# Side-chain swaps in a minibinder against ThiS

The target is the bacterial sulfur carrier protein ThiS.

Target sequence: MRLNGKTVTLEKEQTLFAFLATEQFDCKSIAVERNGVIVPKAEYENIRLSDQDTLEIVRFVGGG

Starting minibinder sequence: SLPAEFFDVVSRVTEENFDEIARRARAVLREHAGGSLEDAVEEVERRFEESQEVLDELEREPGEENRRLIRELKERLRRKRRVVAQVIAALQ

Predicted complex (target, then binder):
């Protein structure tokens, strides 16, 4: 899998939500682009990552 | 399903893999004889519109730095939509 331009190996199949939690991303402060498409936050638990996915995680700065 | 599989294929297009993606997209259409390209294209557009809606919602949050990032994401989405449209045109 590609993450922000780097190759990352998925050790197991997991949801986008679980992956973000493991990597300690704050879901309230980011946007996730999967294969060129922005993923709604409500779908994080429904998307299962694969080694063929390309993710771009963009962190927003500031208060919410 | 044809719409979901078609989107998974075409969404991965880049300038470097255009011909490969076009070939794979044709194969997906062939494997789903009786499936509609129109239905597949509608799903692609639905997925892109959903992404646009997320970006529009994020844009309502105040902050100049956030607004710049949202603008960049919108430009990336526009570019992706354009390249995908070129793949679809090549299939017709």
């Amino acid at each position: 899998m590609r993450l922000n331009g780097k190759t990352v190996t998925l050790e197991k199949e997991q949801t986008l939500f679980a992956f973000l939690a493991t990597e300690q991303f704050d879901c309230k402060s980011i946007a996730v682009e999967r294969n060129g498409v922005i993923v709604p936050k409500a779908e994080y638990e429904n998307i299962r990552l694969s080694d063929q996915d390309t993710l771009e995680i963009v962190r927003f700065v500031g208060g919410g | 399903s044809l719409p979901a599989e078609f989107f998974d294929v075409v969404s991965r297009v880049t300038e470097e893999n255009f011909d490969e993606i076009a070939r794979r997209a044709r194969a997906v259409l062939r494997e789903h004889a009786g499936g509609s390209l129109e239905d597949a294209v509608e799903e692609v557009e639905r997925r892109f519109e959903e992404s646009q809606e997320v970006l529009d919602e994020l844009e309502r949050e105040p902050g100049e730095e956030n607004r710049r990032l949202i603008r960049e994401l919108k430009e990336r989405l526009r570019r992706k939509r354009r390249v995908v449209a070129q793949v679809i045109a090549a299939l017709q």

All structures and binding outcomes described here are computed predictions, not measurements.

## Helices 3 and 4 along target I38 and V58

Round 1 makes the swap S51W in binder helix 3, where the serine rests against target I38 and hydrogen-bonds to its backbone. Predicted affinity falls sharply. The variant has no reliable placement on ThiS, probably because tryptophan is too large for so close an approach to the target backbone.

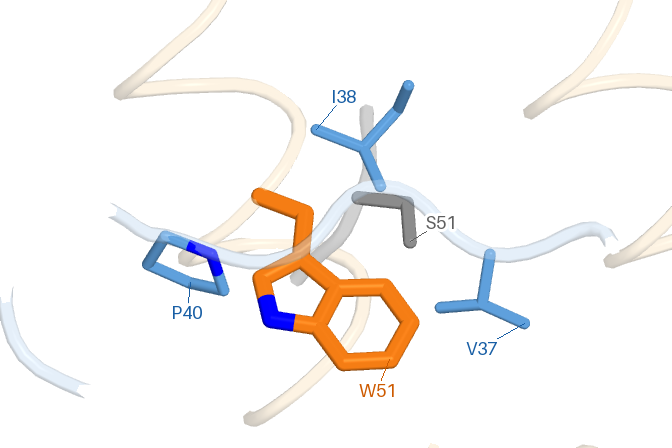
Binder swap S51W beside target V37, I38 and P40, with the old side chain in gray, the new one in orange and target residues in blue. Here and below, any dashes link polar atoms that lie close in one sampled model; the discussion ignores those that don't recur across predictions.

Round 2 replaces the same serine, with its hold on target I38, through S51M. The design ranks worse, and its bound arrangement is again uncertain. Methionine is flexible, but it apparently still needs more room than the site offers.

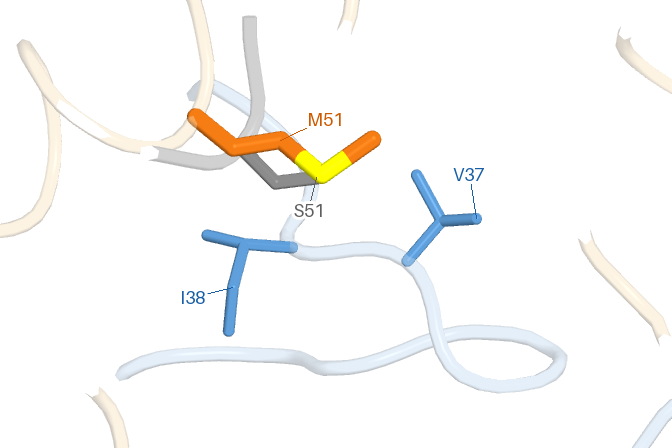
Binder swap S51M beside target V37 and I38.

Round 3 pairs L73D with R76Y in binder helix 4. The leucine contacts target I38, and the arginine forms a salt bridge with target E33. The predicted effect is strongly negative, and no dependable complex emerges. Placing a carboxylate against a nonpolar surface and removing an ion pair could both be costly, but their effects cannot be separated.

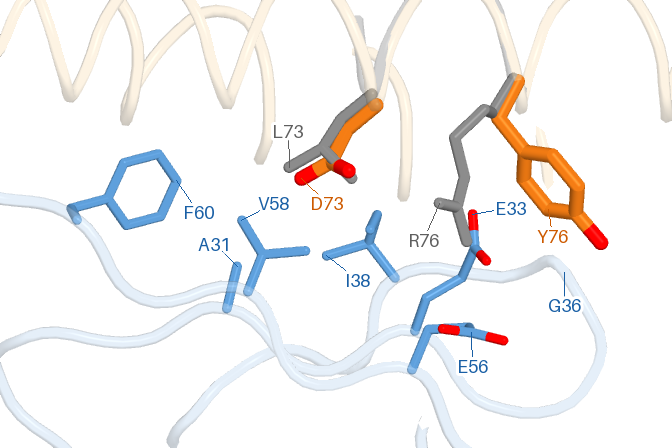
Binder swaps L73D and R76Y laid onto the earlier pose, near target residues including E33, I38 and V58.

Round 4 combines L69Y and I70V in helix 4. Binder L69 lies against target V58 and F60, while binder I70 touches F60. Predicted affinity is essentially unchanged, so the starting sequence remains the working design. The tyrosine keeps only V58, and the valine has no lasting target contact. Binder V54 also loses target P40, but a new salt bridge between binder R76 and target E56 may offset these losses.

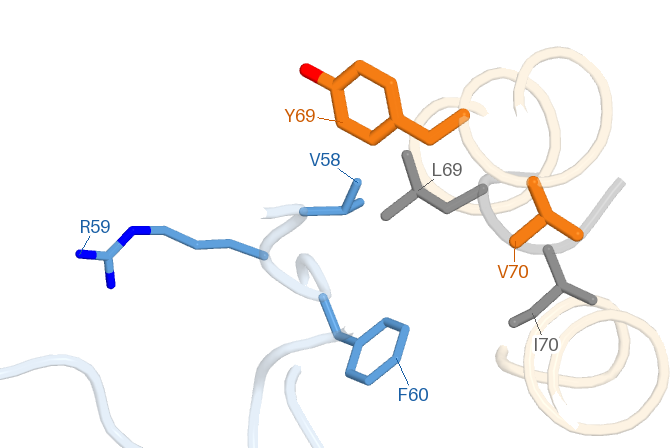
Binder swaps L69Y and I70V beside target V58, R59 and F60.

## Helix 2 and the contact face of helices 3 and 4

Round 5 tests I21V in binder helix 2, at a residue with no persistent contact with ThiS. The variant ranks about the same and is not kept. Valine makes no steady contact either, and the binder seems to tolerate a slightly smaller side chain here.

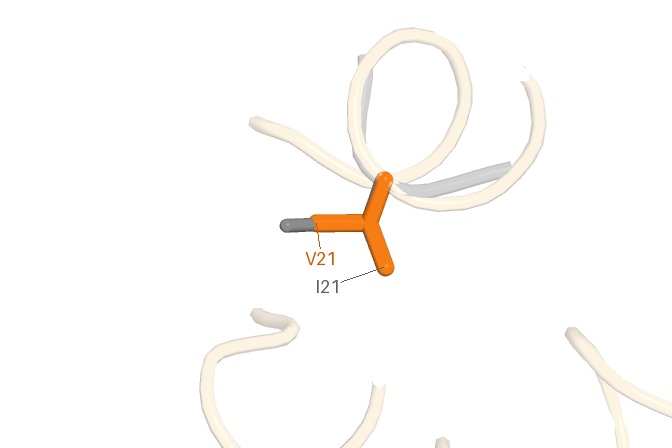
Binder swap I21V, with the old binder laid onto the new pose and no target residue near enough to draw.

Round 6 introduces S51F at the binder serine that bonds to the backbone of target I38. Predicted affinity decreases greatly, and the binder cannot be placed with confidence. As with tryptophan and methionine, crowding is the likely cause, although these swaps all remove the hydrogen bond too.

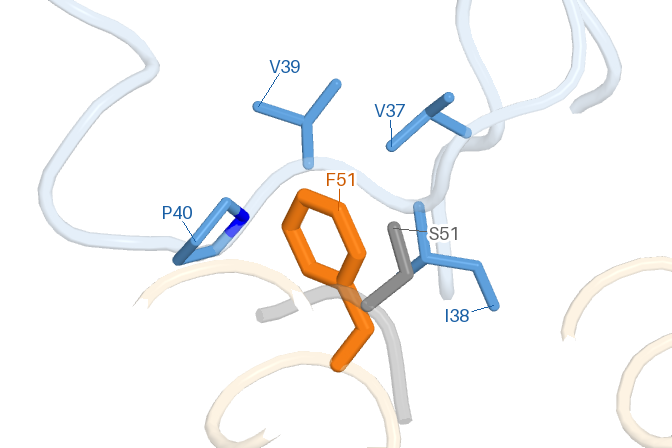
Binder swap S51F beside target V37, I38, V39 and P40.

Round 7 applies L69F to the binder leucine that touches target V58 and F60. The predicted effect is neutral, and leucine stays. Like tyrosine, phenylalanine contacts only V58, while binder R76 gains a salt bridge to target E56 and binder V54 loses target P40. Binder N66 also loses its hydrogen bond to the target V61 backbone. An aromatic ring here appears to trade contacts without net benefit.

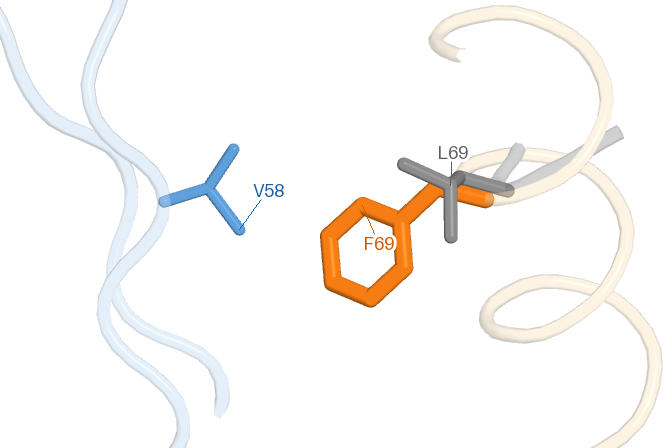
Binder swap L69F beside target V58, with the old binder laid onto the new pose.

## The loop and helix 3 near target F60

Round 8 places P62K in the loop between binder helices 3 and 4, where proline has no stable target contact. Predicted affinity rises substantially, and this variant becomes the working design. The lysine hydrogen-bonds to the backbone of target K28 and lies against target F60, which binder L73 now also reaches. Lysine plausibly suits the site because its hydrocarbon stem can cover a ring while its amine meets a backbone carbonyl. Removing proline may also let the loop adjust.

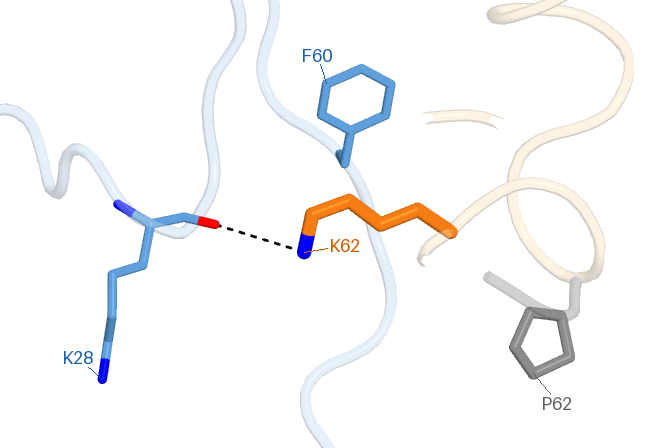
Binder swap P62K beside target K28 and F60, with the old binder laid onto the new pose.

Round 9 makes L58F in binder helix 3, where leucine leans on target F60. The ranking hardly moves, and the swap is set aside. Phenylalanine retains F60 and adds target A31, suggesting that there is room for a ring but little to gain from more nonpolar contact.

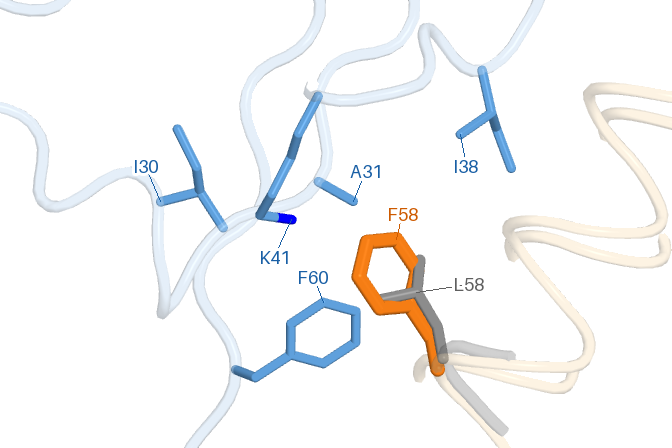
Binder swap L58F among target I30, A31, I38, K41 and F60.

## Charged contacts around target D53, E33 and K41

Round 10 tests R12G in binder helix 1. In the working design, this arginine forms a salt bridge with target D53 and touches target N35, although it sits near the like charge of target R34. The predicted effect is negative. Glycine holds none of these contacts, and binder L73 loses target F60. The arginine's attractions probably outweigh the repulsion, and glycine may also loosen the helix.

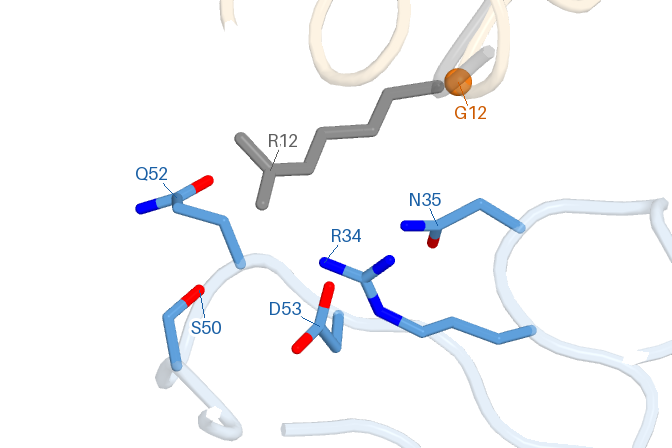
Binder swap R12G near target R34, N35, S50, Q52 and D53.

Round 11 joins R24E in helix 2 with L73K in helix 4. Binder R24 only grazes target Q52, while binder L73 contacts target F60. Predicted affinity decreases. The glutamate has no steady partner, and the lysine forms salt bridges with target E33 and E56. Elsewhere, binder R12 parts from target D53 and R34, and binder K80 loses target G36. The new ion pairs may not repay the lost contacts, though either swap could be responsible.

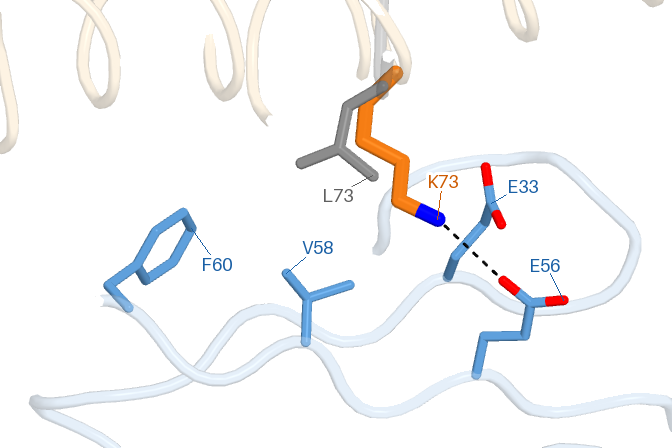
Binder swap L73K beside target E33, E56, V58 and F60.

Round 12 combines E65V and R76M in helix 4. Binder E65 brushes target V61 and G62, and binder R76 pairs with target E33. This variant ranks worse than the working design. Valine settles against V61, methionine touches E33 without complementing its charge, and binder L73 loses target F60. The missing salt bridge is a plausible cause, but this pair does not isolate it.

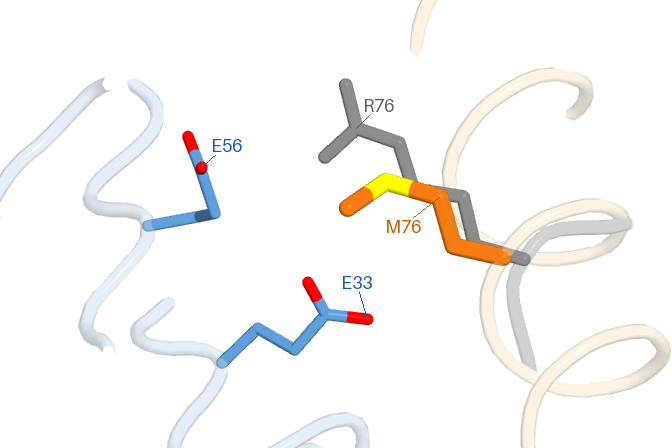
Binder swap R76M beside target E33 and E56.

Round 13 introduces L58E at the helix 3 leucine that contacts target F60. Predicted affinity increases, and the swap joins P62K in the working design. Glutamate still lies against F60 and adds a salt bridge to target K41. Binder N66 gains contact with target V61, while binder L73 loses F60. Since phenylalanine made no difference here, the benefit probably comes from matching the nearby positive charge.

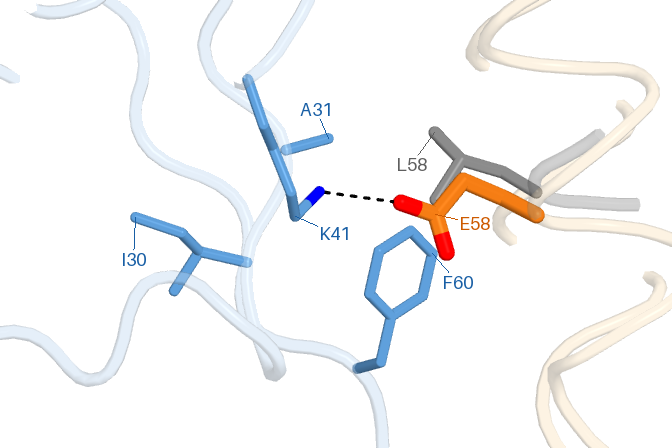
Binder swap L58E among target I30, A31, K41 and F60.

## Helix 4 over the target strands

Round 14 pairs E65Q with L73F. At this stage binder E65 rests on target V61, and binder L73 on target V58. The design ranks far worse. Yet glutamine keeps V61 and adds a hydrogen bond to its backbone, and phenylalanine touches target A31, E33, I38 and V58. These contacts do not explain the result. The ring may crowd the interface, but a cost from the glutamine cannot be excluded.

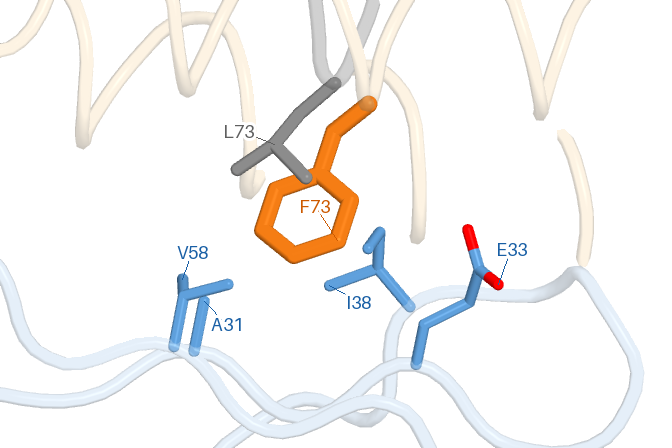
Binder swap L73F among target A31, E33, I38 and V58.

Round 15 makes R76H alone, replacing the binder's salt-bridge partner for target E33. Predicted affinity falls. Histidine touches E33 and hydrogen-bonds to it, but is shorter than arginine and mostly uncharged. Together with the paired swaps to tyrosine and methionine, this suggests that the site favors a long, positively charged side chain.

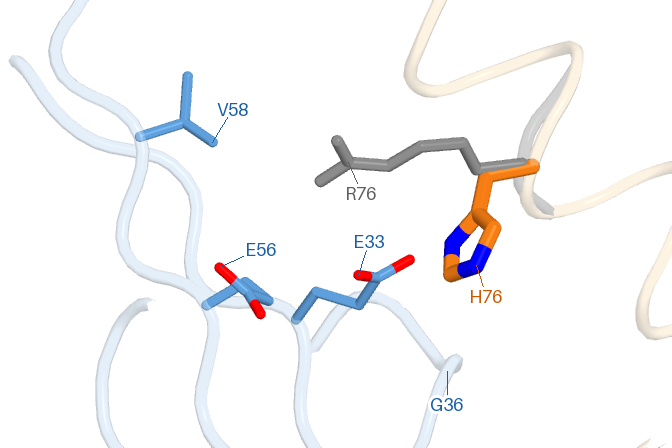
Binder swap R76H near target E33, G36, E56 and V58.

## Helices 1 and 3 along target N35 to P40

Round 16 combines S51G and Q52F in helix 3. Binder S51 contacts target I38 and bonds to its backbone, whereas binder Q52 has no regular target contact. The predicted effect is positive, and both swaps enter the working design. Glycine only skims I38, phenylalanine finds no steady partner on ThiS, and binder L77 now meets target V37. The serine's hydrogen bond thus appears dispensable. A smaller residue may let the helices seat better, consistent with the results for bulky residues, although the phenylalanine could contribute indirectly.

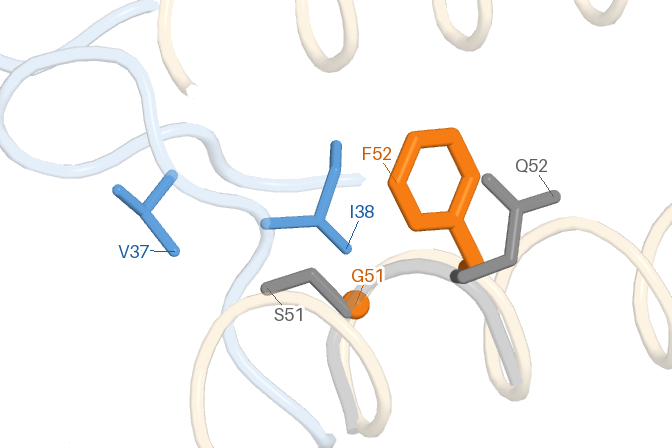
Binder swaps S51G and Q52F with target V37 and I38.

Round 17 tests S11N in helix 1 together with G51W. Binder S11 lightly touches target N35 and V37, and binder G51 has only glancing contact with target I38. Predicted affinity falls steeply, leaving no trustworthy bound arrangement. Tryptophan at this position had a similar effect alone in round 1, so it is the likelier cause. The role of the asparagine remains unknown.

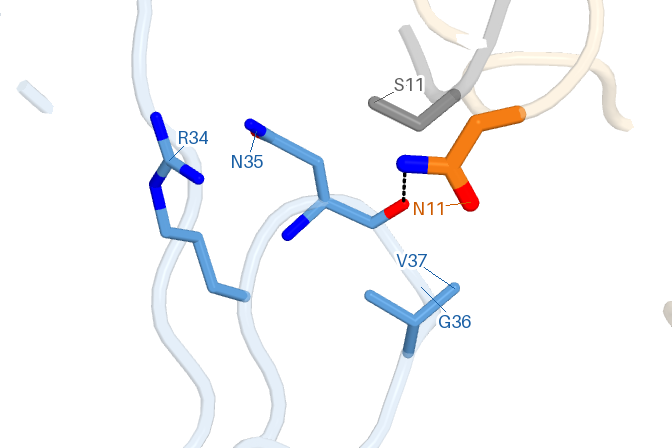
Binder swap S11N near target R34, N35, G36 and V37.

Round 18 brings E50K and L55D into helix 3. Binder E50 lies against target P40, close to the like charge of target E43, and binder L55 covers target I38. The variant ranks much worse, and its position on ThiS is unresolved. Lysine would be expected to ease the repulsion, so suspicion falls on aspartate facing nonpolar I38, though neither swap is tested alone.

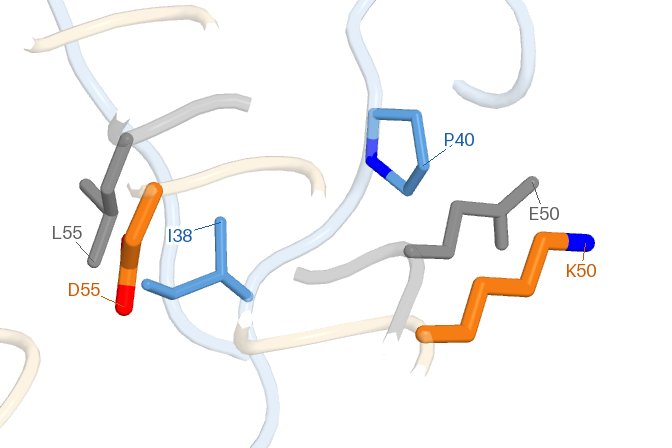
Binder swaps L55D and E50K beside target I38 and P40.

Round 19 applies E50L to the same binder glutamate near target P40 and E43. Predicted affinity stays about level, and the working design is unchanged. Leucine removes the like-charge pairing but scarcely reaches P40, and binder R12 loses target N35. Any relief from repulsion may be cancelled by the looser contact.

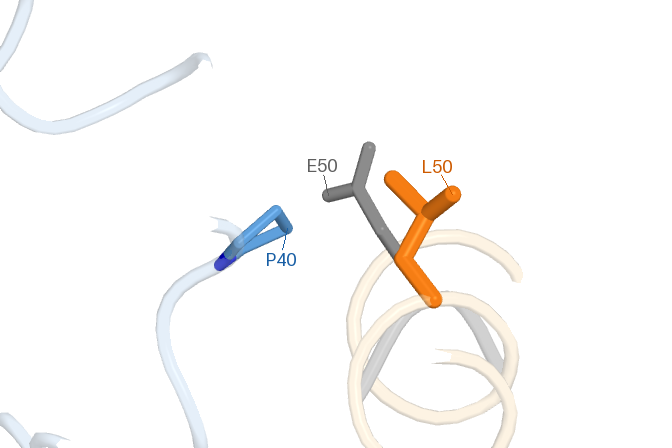
Binder swap E50L beside target P40.

## The interface as a whole

The best design is the one from round 16, which carries S51G, Q52F, L58E and P62K. It ranks far better than the start, and its interface is predicted with confidence.

Final sequence: SLPAEFFDVVSRVTEENFDEIARRARAVLREHAGGSLEDAVEEVERRFEEGFEVLDEEEREKGEENRRLIRELKERLRRKRRVVAQVIAALQ

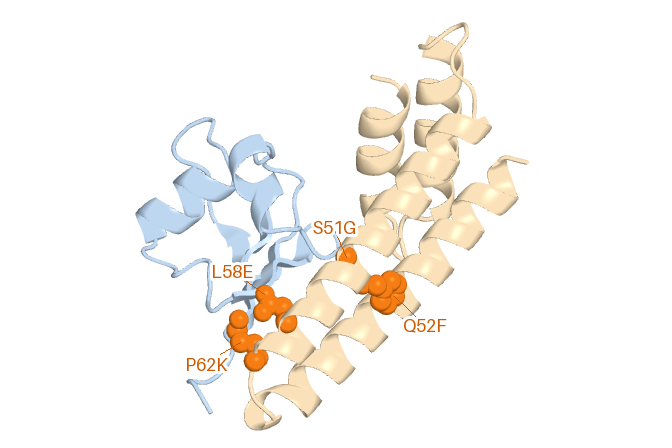
The whole final complex, with ThiS in pale blue, the binder in pale orange and side chains that differ from the start as orange spheres.

The predictions favor a binder that covers the nonpolar surface formed by target V37, I38, P40, V58 and F60. Binder F7, F48 and L77 meet target V37, binder V54 and L55 cover target I38, and binder L69, I70 and L73 gather around target F60. Binder position 51 is best kept small, as glycine or serine. Leucine is the supported choice at binder positions 55 and 73, although the evidence there comes only from paired swaps.

Around this surface, the predictions favor long charged side chains with specific partners. These are arginine at binder position 12 for target D53, arginine at 76 for target E33, glutamate at 58 for target K41, and lysine at 62 for the target K28 backbone. The latter two also lie against target F60.

The predictions argue against bulk at binder position 51 and against giving up either arginine. More tentatively, they disfavor aspartate at 55 and a charge or aromatic ring at 73. Aromatic residues at binder positions 58 and 69, and leucine at 50, are tolerated without gain. Additional contacts alone do not ensure higher predicted affinity.